Client: The target is a DUF7674 domain-containing protein from Planctomycetia, possibly just one domain of it: MTQDSEDYKTPPEGVAFVEDLVERFDDLRTIFQEHVADNDEILPHLFMGDVTRYVLSGGSQRQELVRHLNDALRTGEEYIENLIAVSFVENLESEEELERALRDAQADALREEWRRQRL

The starting nanobody, numbered sequentially rather than by an antibody scheme, is: QVQLQESGGGLVQAGGSLRLSCTTSGLRFDIVALSWFRQAPGEEREFVGAISLDDGSTDYADSVKGRFTISRDNAKNTFYLQMNSLKTEDTAVYYCAARYDGSVSRPKNYKYWGQGTQVTVSS

Predicted complex (target, then binder):
């Protein structure tokens, strides 16, 4: 007899990270509301995809958000470091996107991670 | 970094069996499931089944329950889809995919995908 479904719980630190982003960055509030409406829960990896799109669009809080992600990558817990690496940095698919996302922001850790992924 | 490669597709007669492989590399510690999807011409990708990377439990679409089995070989970093009692409606491109979070059956929740392998079931 096969099991009916696989249950997964998002780690609390991932949920807290997303909630903190939304509290800090008003521009993310509508994106967050749509995310929760679509998914009925907070899914950090999917939400970071929306954050990436916001950054690439040049949103008004882009530079401060990038700096925040950079700091979190440098000093975050293992889950948060991995989340940023695979669901924000990895989504920057070219050098052009990298520069569009990170220009004029404190982003040394993010740039280092991007280069590491392309070795 | 995460790479998935399917193999083992081909032509098989209805009632026959086929075993697909998904060779993996670079799986991250918080990837929670590997799943099989399939896509017939003109159709959307359809969930086939999943295996939890935490405890090995499996889940299957109703259309394949009792005929398909997912298994894992940790030594080879390979997952298998054993397909028995194949029907012509099983004809499709089969994909393996990996996800971090979200519902097991929703393709949009899967970040990493293989390129697919064709399975054709003839009558």
């Amino acid at each position: 007899m096969t099991q009916d479904s696989e249950d997964y719980k998002t780690p609390p630190e991932g949920v807290a990270f997303v909630e903190d982003l939304v509290e800090r960055f008003d521009d993310l509030r509508t994106i967050f509301q749509e995310h929760v409406a679509d998914n009925d829960e907070i899914l950090p990896h999917l939400f970071m995809g929306d954050v990436t799109r916001y950054v690439l669009s040049g949103g008004s809080q882009r530079q401060e958000l990038v700096r925040h992600l950079n700091d979190a990558l440098r000093t975050g817990e293992e889950y948060i470091e991995n989340l940023i690496a695979v669901s924000f940095v990895e989504n920057l698919e070219s050098e052009e996107e990298l520069e569009r996302a990170l220009r004029d922001a404190q982003a040394d850790a993010l740039r280092e991670e991007w280069r590491r992924q392309r070795l | 970094q995460v790479q998935l490669q399917e193999s083992g597709g081909g032509l098989v007669q209805a009632g026959g069996s086929l075993r697909l492989s998904c060779t993996t590399s670079g799986l991250r510690f918080d990837i929670v499931a590997l799943s099989w999807f399939r896509q017939a011409p003109g159709e959307e990708r359809e969930f086939v089944g999943a295996i939890s990377l935490d405890d090995g439990s499996t889940d299957y679409a109703d259309s394949v329950k009792g005929r398909f089995t997912i298994s894992r070989d940790n030594a080879k970093n390979t997952f298998y889809l054993q397909m028995n009692s194949l029907k012509t409606e099983d004809t499709a491109v089969y994909y393996c995919a990996a996800r971090y979070d979200g519902s097991v059956s929703r393709p949009k929740n899967y970040k990493y995908w293989g390129q697919g392998t064709q399975v054709t079931v003839s009558s």

Where does it sit?

Consultant: On an acidic, largely helical surface. CDR1 meets target Tyr8, His45, Glu78, Tyr79, Asn82 and Val86, while CDR2 lies against target Asp4 to Glu6. CDR3 spans target Tyr8, Asp38, Leu43, His45, Val86, Glu90 and Asn91. All structures and binding effects here are computed, not measured, however plausible they look.

Client: What does Y100A in CDR3 do?

Consultant: Predicted binding is reduced. Binder Tyr100 rests against target His45 and Val86, whereas alanine reaches only His45, probably leaving a gap over the hydrophobic valine. Binder Phe29 also loses target Glu78.

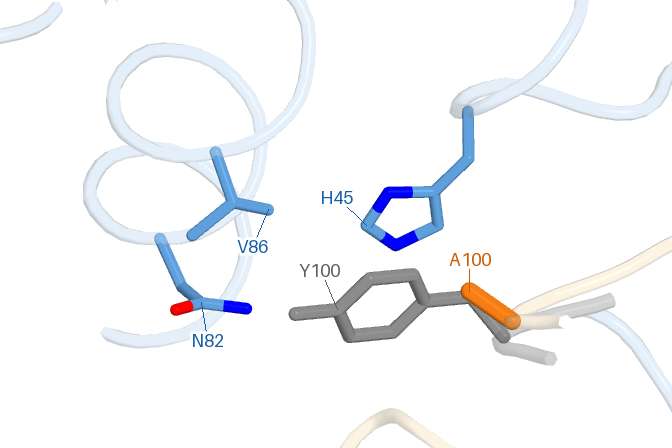
Y100A near target His45, Asn82 and Val86, with the old side chain gray, the new one orange and target residues blue. The close-ups each come from a single predicted structure, whose polar contacts are dashed; the text counts only contacts that most of the models share.

Client: And D30L/S52G, in CDR1 and CDR2?

Consultant: This variant is expected to be a much weaker binder, with no reliable placement. Binder Asp30 hydrogen-bonds to target His45 and Asn82, which leucine's side chain cannot do. Glycine also removes the side chain lying against target Glu6, so either edit could be responsible.

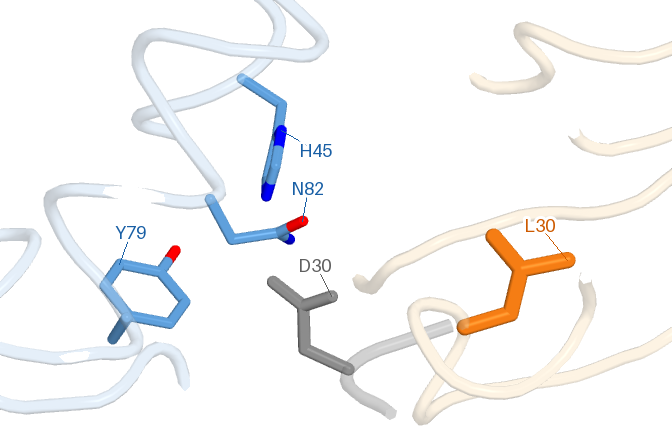
D30L, laid onto the earlier design's pose, near target His45, Tyr79 and Asn82.

Client: What about D30N/Y100R?

Consultant: It is predicted to impair binding severely, and the pose is uncertain. Asparagine keeps Asp30's size without its charge, while arginine brings charge beside target Val86. Their effects cannot be separated.

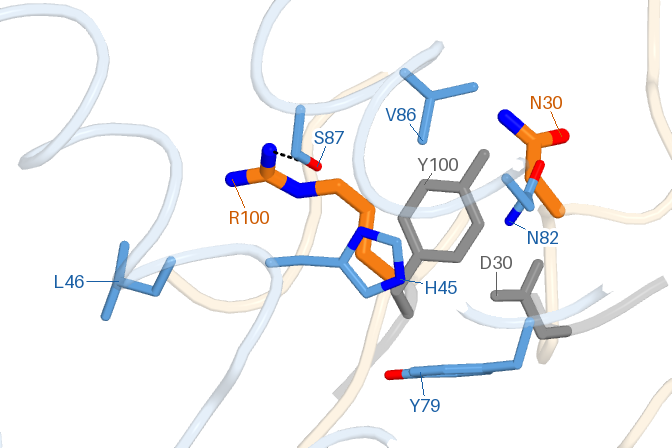
D30N/Y100R near target His45, Tyr79, Asn82 and Val86.

Client: D30Y alone?

Consultant: Predicted binding is sharply reduced, with no dependable pose. The space by target His45, Tyr79 and Asn82 seems to suit a small hydrogen-bond acceptor better than a bulky ring.

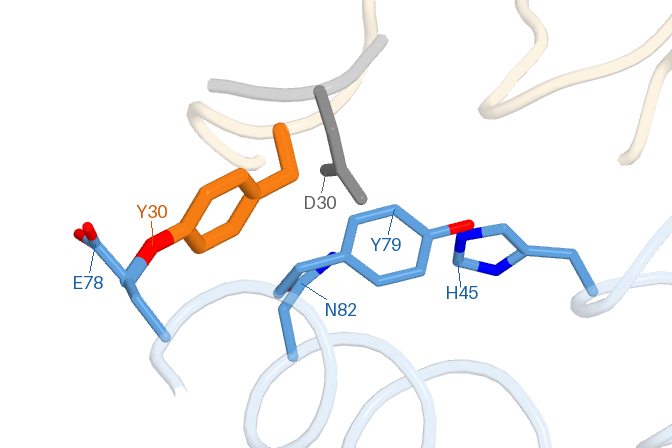
D30Y near target His45, Tyr79 and Asn82.

Client: How does Y100D/Y112F fare, both in CDR3?

Consultant: It is predicted to be strongly deleterious, and its placement is unresolved. Aspartate replaces the ring over target Val86 with a charge, and phenylalanine lacks the hydroxyl that binder Tyr112 can offer for its hydrogen bond to target Glu90. Both may cost something.

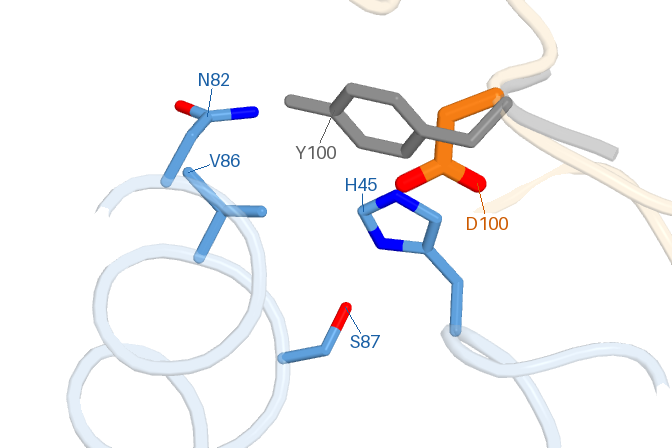
Y100D, laid onto the earlier design's pose, near target His45 and Val86.

Client: F29H/D30R, in CDR1?

Consultant: Expect a weaker binder, again without a trustworthy pose. Histidine changes the ring lying against target Glu78 and Asn82, while arginine reverses Asp30's charge and may be too long for its place.

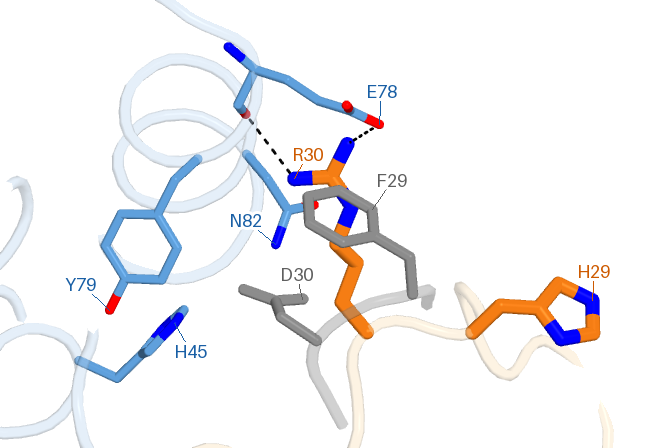
F29H/D30R near target His45, Glu78, Tyr79 and Asn82.

Client: What happens with N109E/Y112N in CDR3?

Consultant: Predicted binding is greatly reduced, and no clear pose emerges. Binder Asn109 only grazes target Leu46, but glutamate adds negative charge near an acidic surface. Asparagine at 112 may also be too short to reach target Glu90.

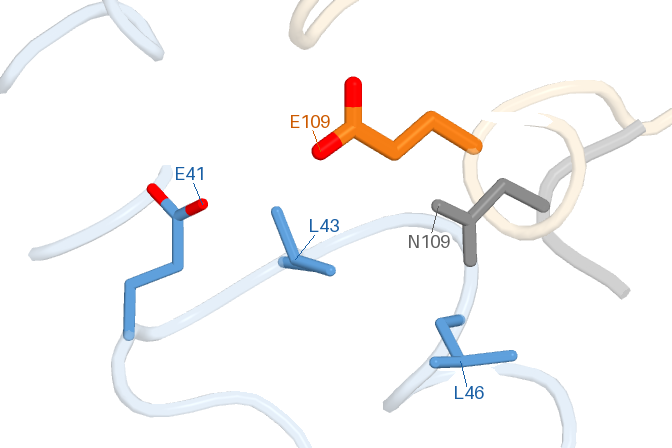
N109E near target Glu41, Leu43 and Leu46.

Client: And S52R/D59T in CDR2?

Consultant: The pair is predicted to be deleterious. Arginine lies against target Glu6 as serine does, without forming a salt bridge. Threonine gives up binder Asp59's contact with target Asp4 and Ser5 and merely brushes Glu6, which may explain the loss.

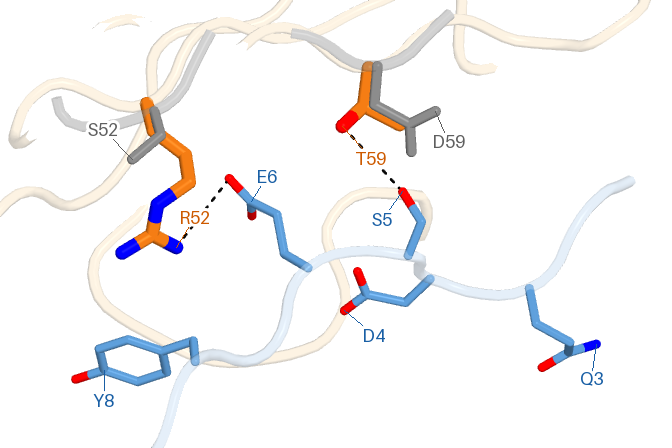
S52R/D59T near target Asp4, Ser5 and Glu6.

Client: G102L/Y112H, in CDR3?

Consultant: This is expected to be a far weaker binder, with uncertain docking. Binder Gly102 skims target Tyr8 and Leu43, where leucine may not fit, and histidine shortens the reach toward target Glu90.

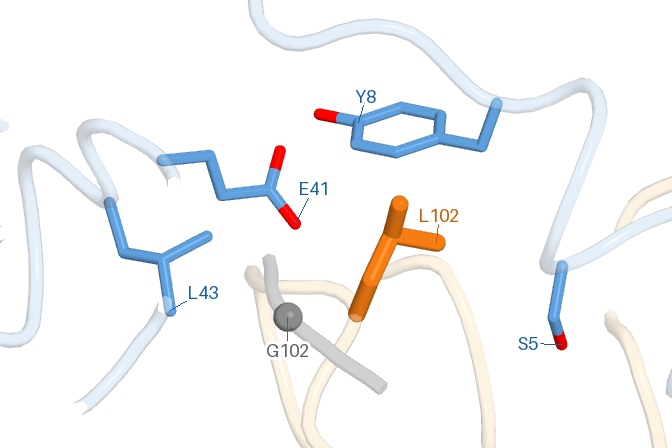
G102L near target Tyr8, Glu41 and Leu43.

Client: What about D101E, also in CDR3?

Consultant: Predicted binding is improved, and this variant becomes the current lead. Binder Asp101 touches target Tyr8, Leu43 and His45 and hydrogen-bonds to the His45 backbone. Glutamate trades Tyr8 for Pro44 and bonds to the backbone of both His45 and Leu46. Its extra methylene probably lets the carboxylate reach the backbone amides more fully. Elsewhere, binder Lys111 settles against target Val86, though binder Asp30 loses its bond to His45.

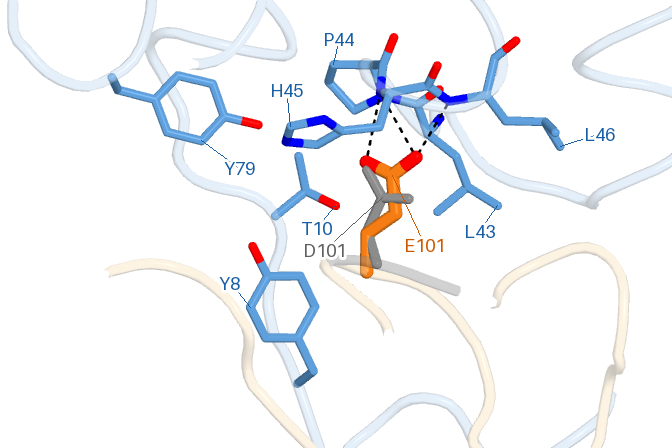
D101E near target Leu43, Pro44, His45 and Leu46.

Client: On that lead, what does R28P/Y112H do, in CDR1 and CDR3?

Consultant: It is predicted to impair binding. Binder Arg28 hydrogen-bonds to target Asn82 and lies on Val86, while proline hardly reaches either. Histidine likewise loses Tyr112's bond to target Glu90. These losses apparently outweigh removing a positive charge near target Arg116 and restoring binder Asp30's bond to His45.

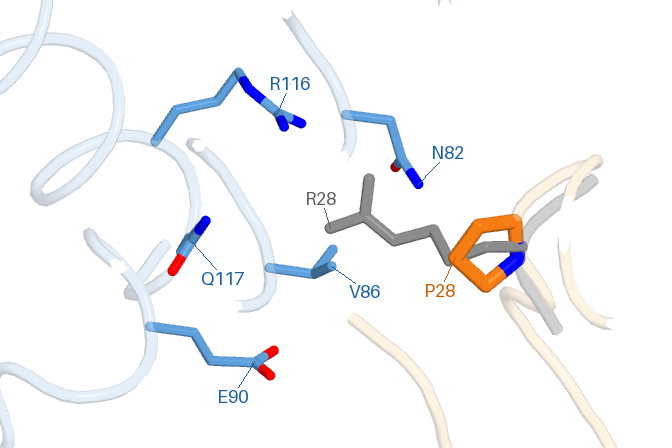
R28P near target Asn82, Val86 and Arg116.

Client: And F29R/S52R?

Consultant: This is expected to be a stronger binder, so the current lead now carries both edits alongside D101E. Binder Arg29 keeps phenylalanine's packing against target Glu78 and Asn82, adding a salt bridge to Glu78 and hydrogen bonds to both residues. Position 52 goes from no steady contact to brushing target Asp7 and Tyr8. Binder Arg28 also trades its bond to Asn82 for a salt bridge with target Glu90. The contacts point toward Arg29, a cation beside an acid, but no variant isolates it.

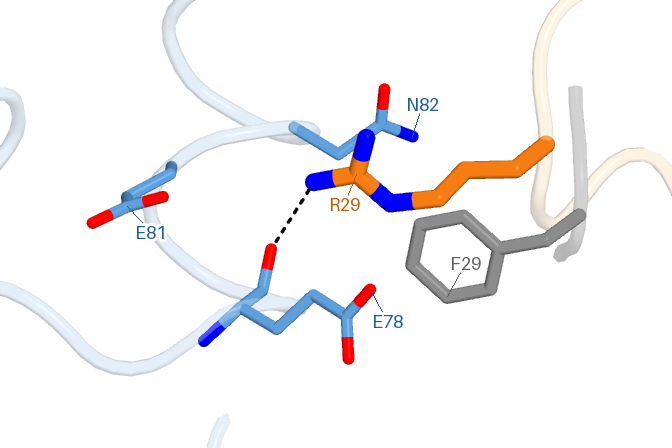
F29R near target Glu78, Glu81 and Asn82.

Client: How about Y100Q/Y112I?

Consultant: Predicted binding is heavily reduced, and the nanobody has no settled position. Glutamine lacks the flat ring that covers target His45 and Val86, and isoleucine's side chain cannot hydrogen-bond to target Glu90.

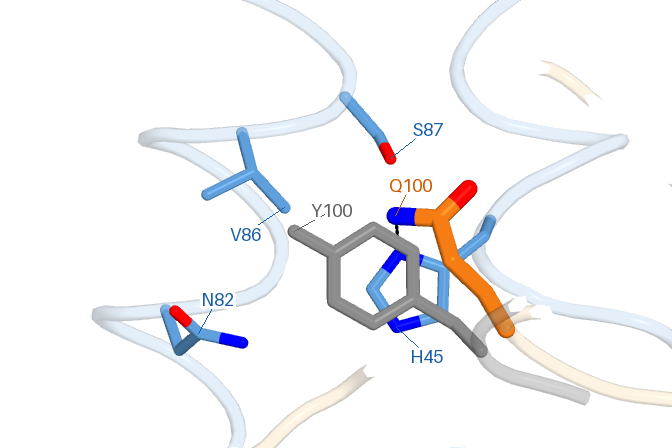
Y100Q near target His45 and Val86.

Client: Y100W/N109F?

Consultant: It is predicted to be highly deleterious, with no credible pose. Tryptophan enlarges the ring at 100, and phenylalanine adds bulk where binder Asn109 lightly meets target Asn39, Leu43 and Leu46. Crowding at either position is plausible.

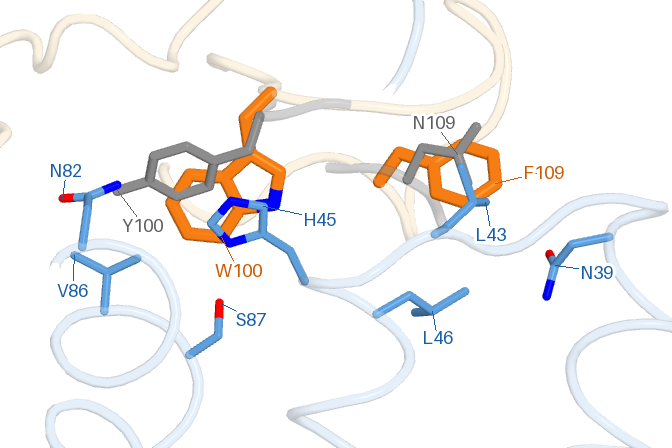
Y100W/N109F near target Leu43, His45, Leu46 and Val86.

Client: G102L by itself?

Consultant: That is predicted to impair binding greatly, leaving the pose undefined. Binder Gly102 sits lightly against target Tyr8, Glu41 and Leu43. Leucine may clash there, or the loop may need glycine's backbone freedom. This edit could also account for the G102L/Y112H result.

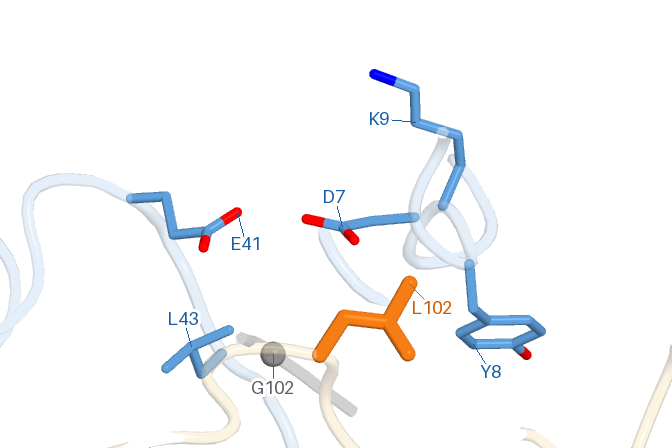
G102L near target Tyr8, Glu41 and Leu43.

Client: What does E101V/K108E do in CDR3?

Consultant: Expect a much weaker binder, with doubtful placement. Valine cannot make binder Glu101's side-chain bonds to the target backbone. Binder Lys108 skirts target Asp38, Asn39 and Leu46, so reversing its charge may add repulsion from Asp38.

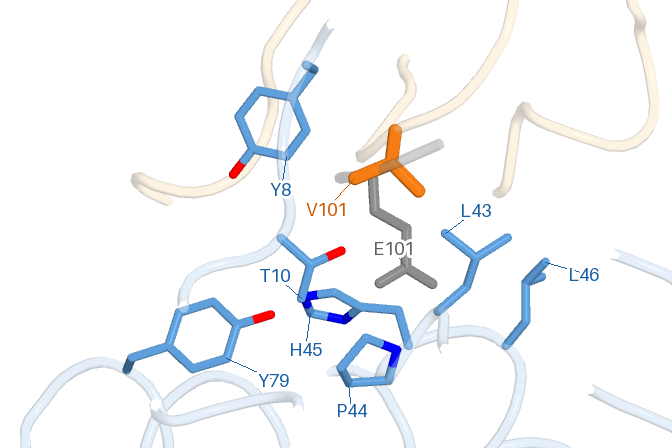
E101V near target Leu43, Pro44, His45 and Leu46.

Client: And S103P/V104S, in the same loop?

Consultant: The pair is predicted to be beneficial and joins the current lead. Neither original residue has a steady target contact. Binder Pro103 now brushes target Ser5, Glu6 and Glu41, binder Ser104 grazes Ser5, and binder Asp59 gains contact with target Asp4. Such light contacts hardly explain the gain, though proline may stiffen the loop.

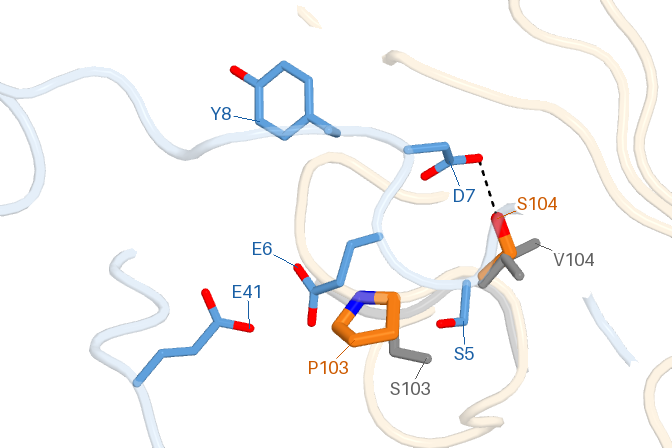
S103P/V104S near target Ser5, Glu6 and Glu41.

Client: Which design is best overall?

Consultant: The one carrying F29R/S52R/D101E/S103P/V104S. It is expected to be a much stronger binder than the start, although its modelled interface is only moderately certain.

Its sequence is: QVQLQESGGGLVQAGGSLRLSCTTSGLRRDIVALSWFRQAPGEEREFVGAIRLDDGSTDYADSVKGRFTISRDNAKNTFYLQMNSLKTEDTAVYYCAARYEGPSSRPKNYKYWGQGTQVTVSS

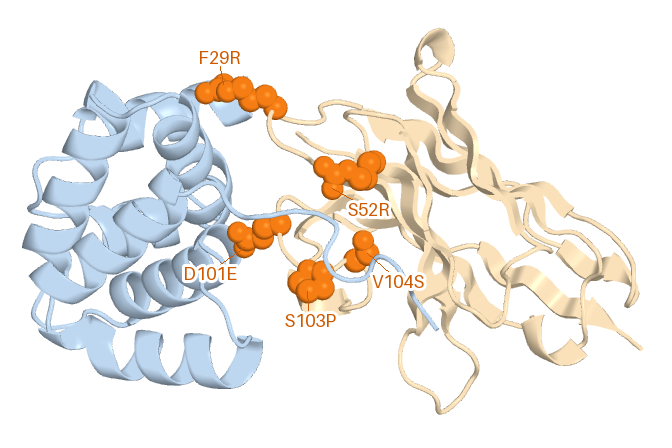
The final complex, with the target pale blue, the binder pale orange and side chains that differ from the start as orange spheres.

Client: So what does this target want from a binder?

Consultant: The predictions favor a center built from binder Tyr100 over target His45 and Val86, Glu101 reaching the backbone of target His45 and Leu46, and a compact Asp30 bonding to target Asn82.

Around it, they favor positive charges and hydrogen-bond donors. In the final model, binder Arg29 pairs with target Glu78 and Glu81, Arg28 with target Glu113, and Lys111 with target Glu90, to which binder Tyr112 also hydrogen-bonds. Binder Arg106 and Lys108 engage the region of target Asp38 and Asn39.

They argue against shrinking Tyr100 to alanine, putting a large ring at 30 or replacing Gly102 with leucine. Every variant that replaces Tyr112 also fares worse, though each carries another edit, so keeping it is a more tentative recommendation.